A phenylalanine near the end of a helix offers a broad aromatic face to any binder at this site, beside a strand whose backbone is available for pairing. The target is glutamine amidotransferase-like class 1 domain-containing protein 1 from Bovidae, and the binder is a 74-residue minibinder. All structures and outcomes here come from structure prediction, so real binding may differ.

Target sequence: STASRWPALPSNLQVATPGVSVSAQSFLHCFTLASAAFNLQVATPGVRKTMDFVDVNESNARWVQDFASKLRQPAKLESIDGARYHALLIPSCPGALVDLHFHSESKPICAVGHGVAALCCATSEDRSWVFQGYSATGSRGARLAHLPLIVEDFVKDAGACFSASEPDAMHVVLDRHLVTGQNASSTVPAVQNLLFLCGSR

Starting binder: NLKKVHESKGEGKEVFEFILKVKKGETEEEIGQEIAEVLKKFLEENEDYEIIEQEASFDKKTGTVKVRIVAEKA

Computed backbone of the complex, before any changes:
Amino acid sequence: STASRWPALPSNLQVATPGVSVSAQSFLHCFTLASAAFNLQVATPGVRKTMDFVDVNESNARWVQDFASKLRQPAKLESIDGARYHALLIPSCPGALVDLHFHSESKPICAVGHGVAALCCATSEDRSWVFQGYSATGSRGARLAHLPLIVEDFVKDAGACFSASEPDAMHVVLDRHLVTGQNASSTVPAVQNLLFLCGSR
Amino acid sequence: NLKKVHESKGEGKEVFEFILKVKKGETEEEIGQEIAEVLKKFLEENEDYEIIEQEASFDKKTGTVKVRIVAEKA
């Protein structure tokens, strides 16, 4: 049943958050769902503060208030030991680093949109992508100004099976311990799949 | 709504496909919860299976979400 599939109290979830504006509603739902099931640790590359890059508006104001402490003082991503965490969530945010521990221990990883780019640096000793042979999705189209790759092209070239829907349509793929979402509108279903993996394992 | 489509990627793997109609005004959270319920119900009804892959996508032409599950007996 549902109760037997939820993670034991409390699970630690690492969130590598965006440094840019995102869909406020998808973000609110993502963090609300994650907070109900996990003890959250928000982390960013370097010393970036997430609140400096989030557009506060009518739809996200309540969420920002409810989680302000977690957003104001994120941990430094490079100093976090992934071994202390049960799962990894990468919202639509380029440039995050991924601790290979999550992959090597088959811990649930969820990445959405441009956040899939954070996984692209995860290579094995022979320089092949650690997700070679996986089914995945991610952002389509033009690269972000500071990210030198297009996620769709990388995933295909790295030997994974890329699938996608129309650019604004929801598309989520789960393969083994990896959950990927195509775009911001895929965020909530992707996090629901992450919760499913955490509960079923 | 429920279809069973067999696709061999190795012996014992089966492909299931489910179609969910998106109601007018449904939110991303509601759709996500429906997808999660499909996965949960699938496991309850197929206790000997383990889900290996899952894909969910919105089809604008039909206003539906397709949920494709690849599973194998444990």

That phenylalanine is the target's F196, and the binder's L39, L43 and I51 gather against it. Binder strand 3 runs along the target's strand, with I52, Q54, A56 and F58 making backbone hydrogen bonds to the target's R176, L174, V172 and M170, respectively. On binder helix 1, E28 and E29 rest against the target's S185 and V188. Each candidate carries substitutions in the binder and is compared with the baseline, the best design so far, which is initially the starting sequence.

E28N/L43F is predicted to bind far worse. In the baseline, these helix 1 residues lie against the target's S185 and F196, respectively. One substitution shortens and neutralizes a side chain while the other adds a rigid ring, but the candidate has no reliable placement on the target, and neither can be singled out.

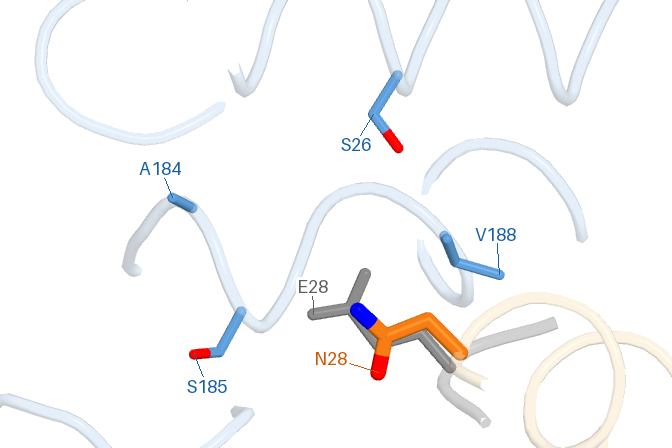
E28N near the target's A184, S185 and V188, with the old side chain gray, the new one orange and target residues blue. Each close-up shows one of several predicted models, with close polar atoms joined by dashes; the description keeps to bonds found in a majority of the models.

Predicted binding is also much worse for L39F/K60R. The binder's L39 sits against the target's F196, whereas F39 only grazes the target's N193, perhaps because the ring fits poorly in the leucine's space. In a binder loop, R60 trades lysine's packing on the target's E166 and A169 for a hydrogen bond to the backbone of target D168. Either change could be responsible.

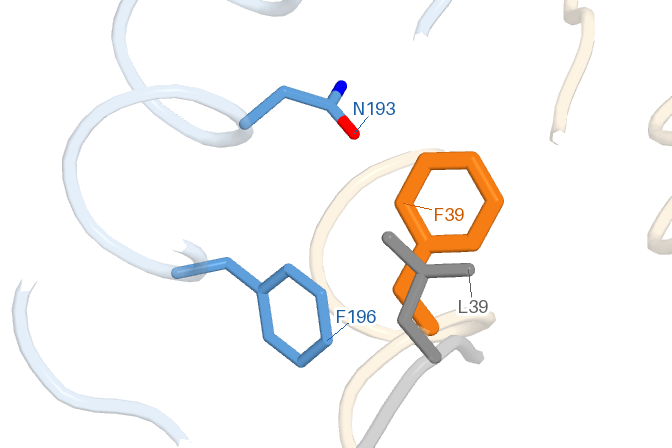
L39F with the target's N193 and F196.

E29Y alone is predicted to bind far worse. The glutamate packs against the target's V188, and with a bulky, neutral tyrosine in its place the complex becomes too uncertain for new contacts to be read.

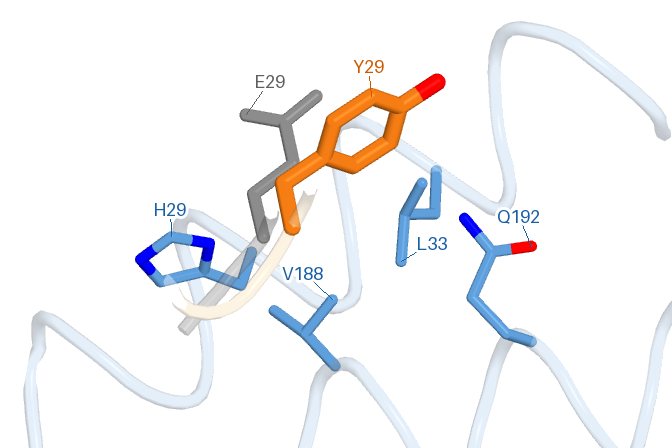
E29Y among the target's H29, L33, V188 and Q192.

With E29Y/Q54M, predicted binding is about level with the baseline. The binder's Y29 lies against the target's L33 instead of V188. On strand 3, M54 keeps the backbone bond to the target's L174 and packs against that residue, giving up glutamine's hydrogen bond to the target's N193. Since E29Y alone fares so poorly, the methionine appears to compensate. The baseline stays as it is.

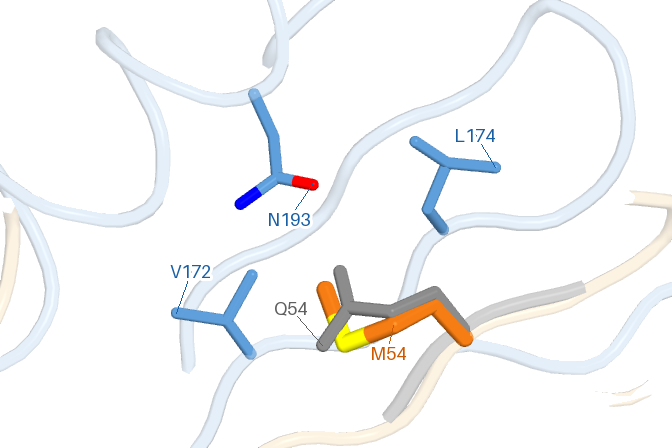
Q54M beside the target's V172, L174 and N193.

K40A is predicted to bind worse. Neither lysine nor alanine at this helix 1 position touches the target consistently, so any effect is probably indirect. The binder's A56 gains contact with the target's M170, but its L39 loses the target's F196, suggesting a small shift of the helix.

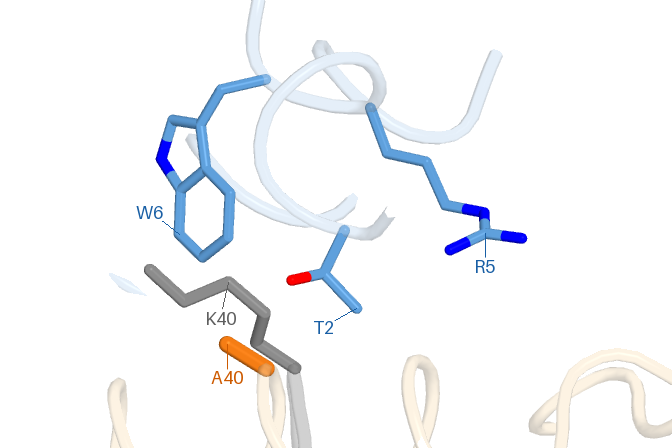
K40A with the target's T2, R5 and W6.

The strand 3 pair E53V/A56Y is also predicted to bind worse. Valine removes a negative charge close to the target's D175 and packs on that residue and S135. Tyrosine keeps the backbone bond to the target's V172, packs against it and hydrogen bonds to the target's N193. These look like gains, although the binder's V65 loses the target's M170. The contacts do not clearly explain the decline.

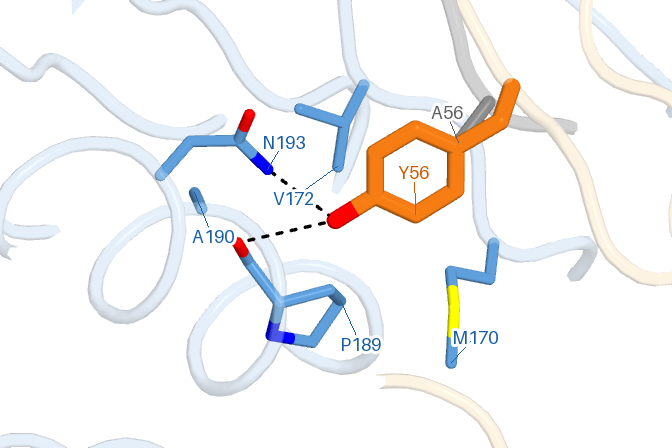
A56Y among the target's M170, V172, P189 and N193.

For G32Q/S57T, the prediction is far worse binding. The binder's G32, in helix 1, just brushes the target's P189 and Q192, while its S57 packs on the target's H171. Glutamine may need more room than the glycine position offers, but threonine also adds bulk, and without a dependable modelled complex the cause remains open.

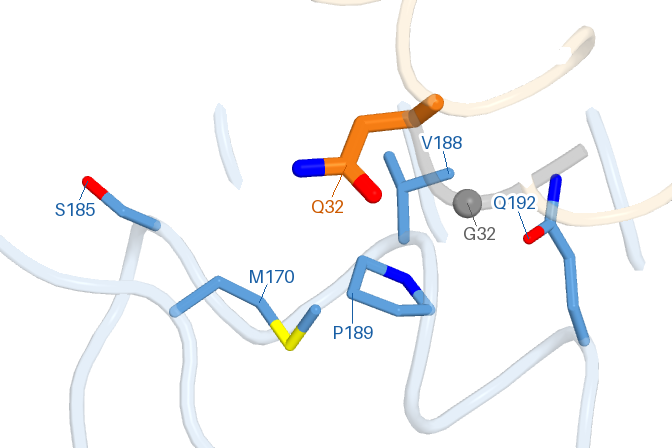
G32Q facing the target's V188, P189 and Q192.

Q33M is predicted to bind worse. The binder's glutamine, in helix 1, makes only glancing contact with the target's Q192, and the methionine candidate forms a hydrogen bond to that residue involving the backbone. No new hydrophobic packing appears, and the contacts leave the loss unexplained.

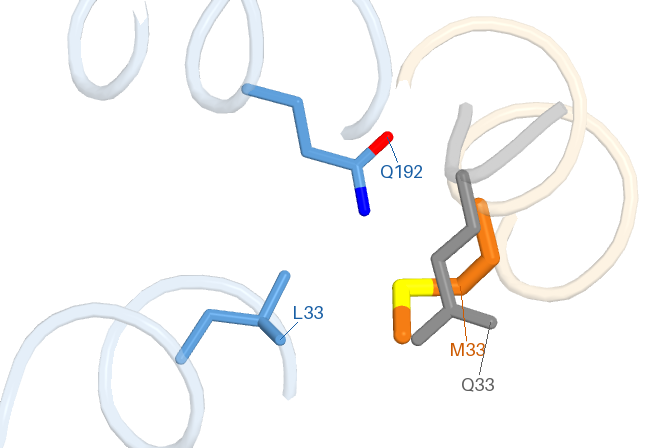
Q33M near the target's L33 and Q192.

Reversing a charge with E29R gives much worse predicted binding. Where glutamate rests on the target's V188, arginine only skims V188 and Q192, and a new contact between the binder's E53 and the target's S135 does not make up for it. Both tyrosine and arginine may suit this spot less well than the smaller, acidic side chain.

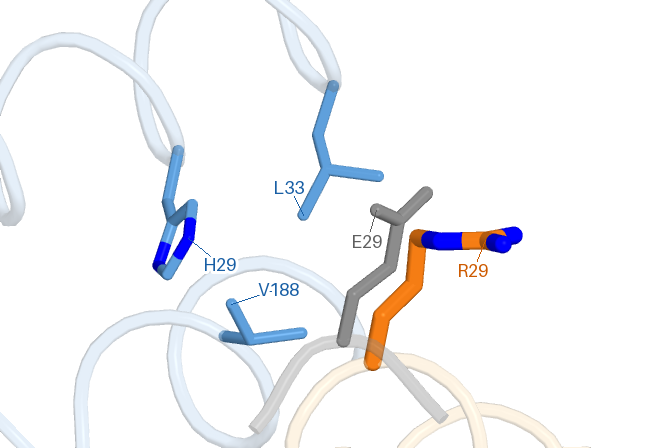
E29R with the target's H29, L33 and V188.

E28M/E29Y is predicted to bind far worse. It removes both neighboring glutamates that meet the target's S185 and V188, and no trustworthy binding position emerges. E29Y does the same alone, so little can be learned here about the methionine.

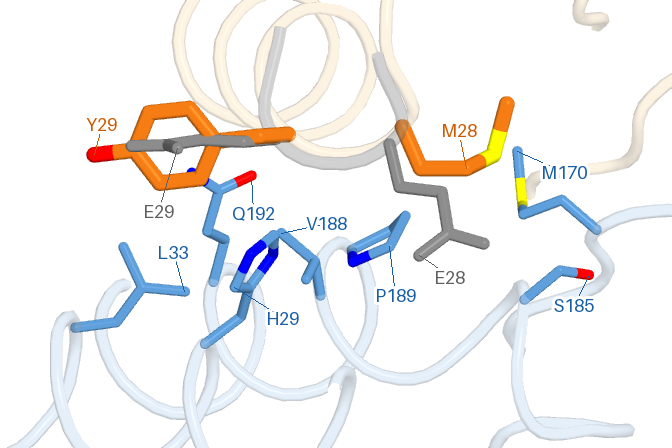
E28M/E29Y near the target's H29, L33, S185 and V188.

Much worse binding is likewise predicted for E28L/V65D, whose position on the target is unresolved. Leucine replaces the glutamate next to the target's S185, and aspartate replaces a strand 4 valine that packs on the target's M170. A charge against methionine is plausibly costly, and aspartate is a poor strand former, but the two substitutions are not separated.

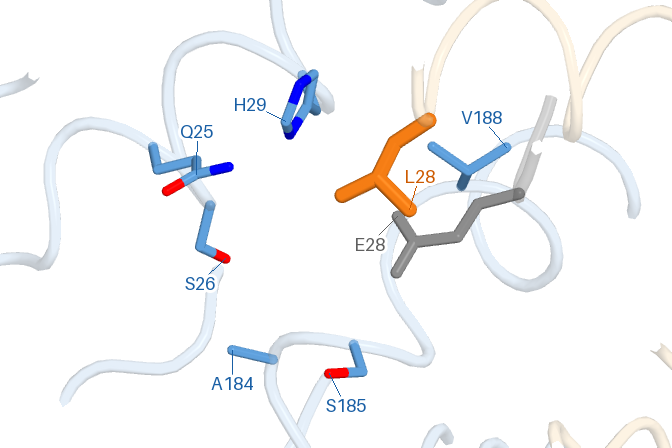
E28L beside the target's A184, S185 and V188.

L43Y leaves predicted binding essentially unchanged and is not kept. Tyrosine packs on the target's F196 just as leucine does, so an aromatic ring seems tolerated here. Elsewhere, the binder's A36 gains the target's Q192 while its V65 loses the target's M170.

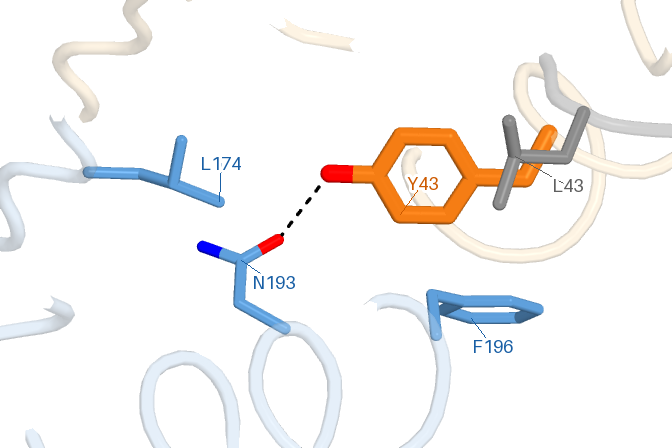
L43Y with the target's L174, N193 and F196, the old binder laid onto the new pose.

E53D, though chemically conservative, is predicted to bind far worse. The glutamate already sits near a like charge, the target's D175. Aspartate holds that charge closer to the backbone and favors strands less, which may unsettle the pairing, but the modelled complex is too uncertain to confirm this.

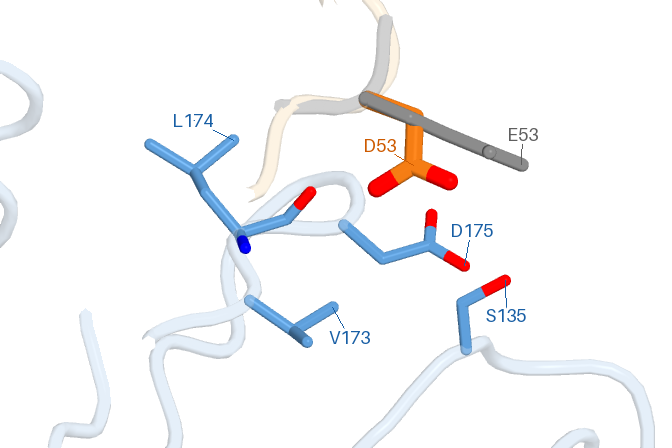
E53D near the target's S135, L174 and D175, the variant laid onto the earlier design's pose.

Q54M on its own is predicted to bind better and becomes the baseline. The backbone bond to the target's L174 remains, and packing against L174 replaces the hydrogen bond to the target's N193. A flexible, nonpolar side chain apparently gains more beside this leucine than the amide does from its polar partner, consistent with the compensation seen in E29Y/Q54M.

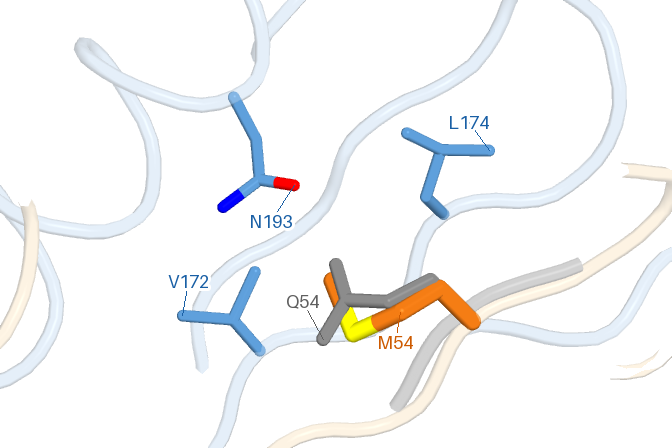
Q54M with the target's V172, L174 and N193.

Adding L39M/E53K to this baseline gives better predicted binding again, and both substitutions are carried forward. The binder's M39 preserves the packing on the target's F196. Its K53 keeps the hydrogen bond that E53 makes to the target's S135 in the Q54M design, and replaces the repulsion from the target's D175 with a salt bridge. That is the more visible chemical gain, though neither substitution is tested alone.

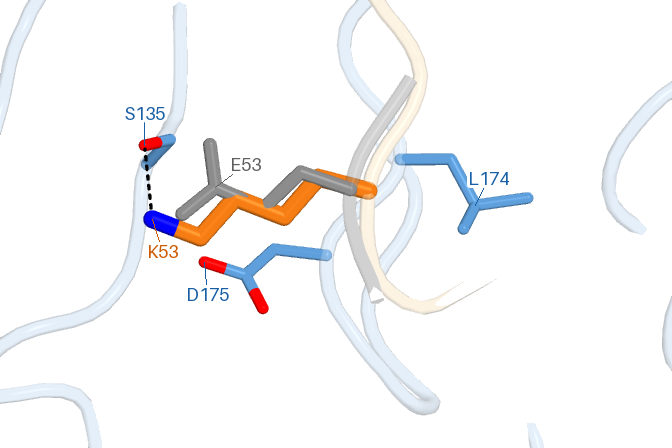
E53K beside the target's S135, L174 and D175.

F58L is predicted to bind about as well as the new baseline and is not adopted. Like phenylalanine, leucine makes the backbone bond to the target's M170 and packs against it, suggesting that the ring is dispensable. The binder's E29 also gains a backbone hydrogen bond with the target's Q192, without evident benefit.

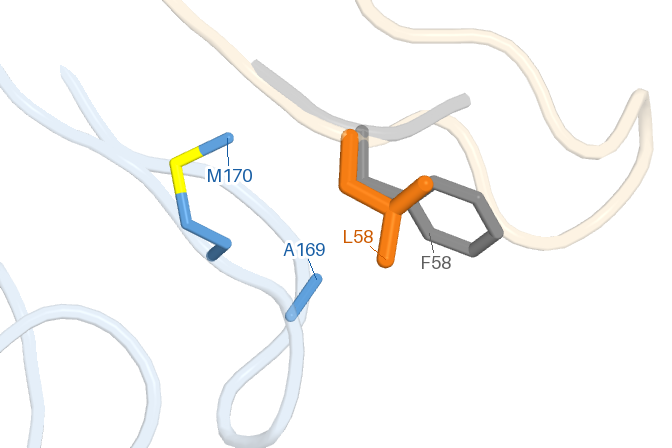
F58L with the target's A169 and M170.

The best design overall is L39M/E53K/Q54M. It is predicted to bind far better than the starting binder, and its interface is modelled with confidence.

Final binder: NLKKVHESKGEGKEVFEFILKVKKGETEEEIGQEIAEVMKKFLEENEDYEIIKMEASFDKKTGTVKVRIVAEKA

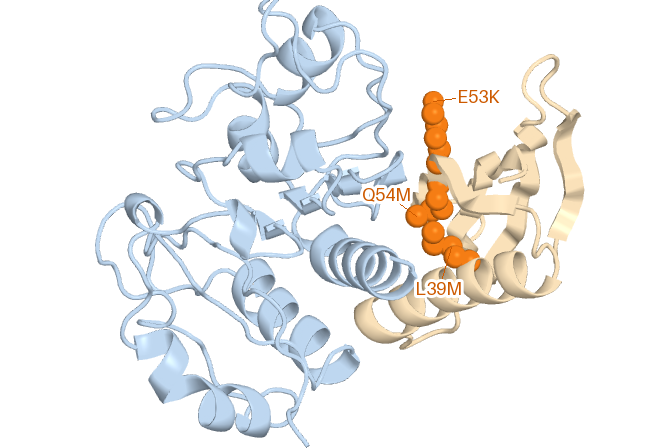
The whole final complex, with the target pale blue, the binder pale orange and side chains that differ from the start as orange spheres.

The predictions favor a binder that pairs its backbone with the target from M170 to R176, through binder positions 52, 54, 56 and 58, and matches its side chains to that stretch. The clearest preference is methionine at binder position 54, against the target's L174. Lysine at 53 complements the target's D175, although its benefit is seen only together with M39. The binder's E55 hydrogen bonds to the target's S163 and H171, while phenylalanine or leucine at 58, together with valine at 65, covers the target's M170.

The target's F196 is best served in these models by a largely nonpolar cluster of binder residues: M39, leucine or tyrosine at 43, I51 and K40, which also packs there in the final design. The predictions favor keeping the binder's E29 against the target's V188, and disfavor Y29, R29, M33, A40 and D53 as single changes. Replacing the binder's E28 or G32, or introducing F39, Y56 or D65, also merits caution, though each fares poorly only in combination with another substitution.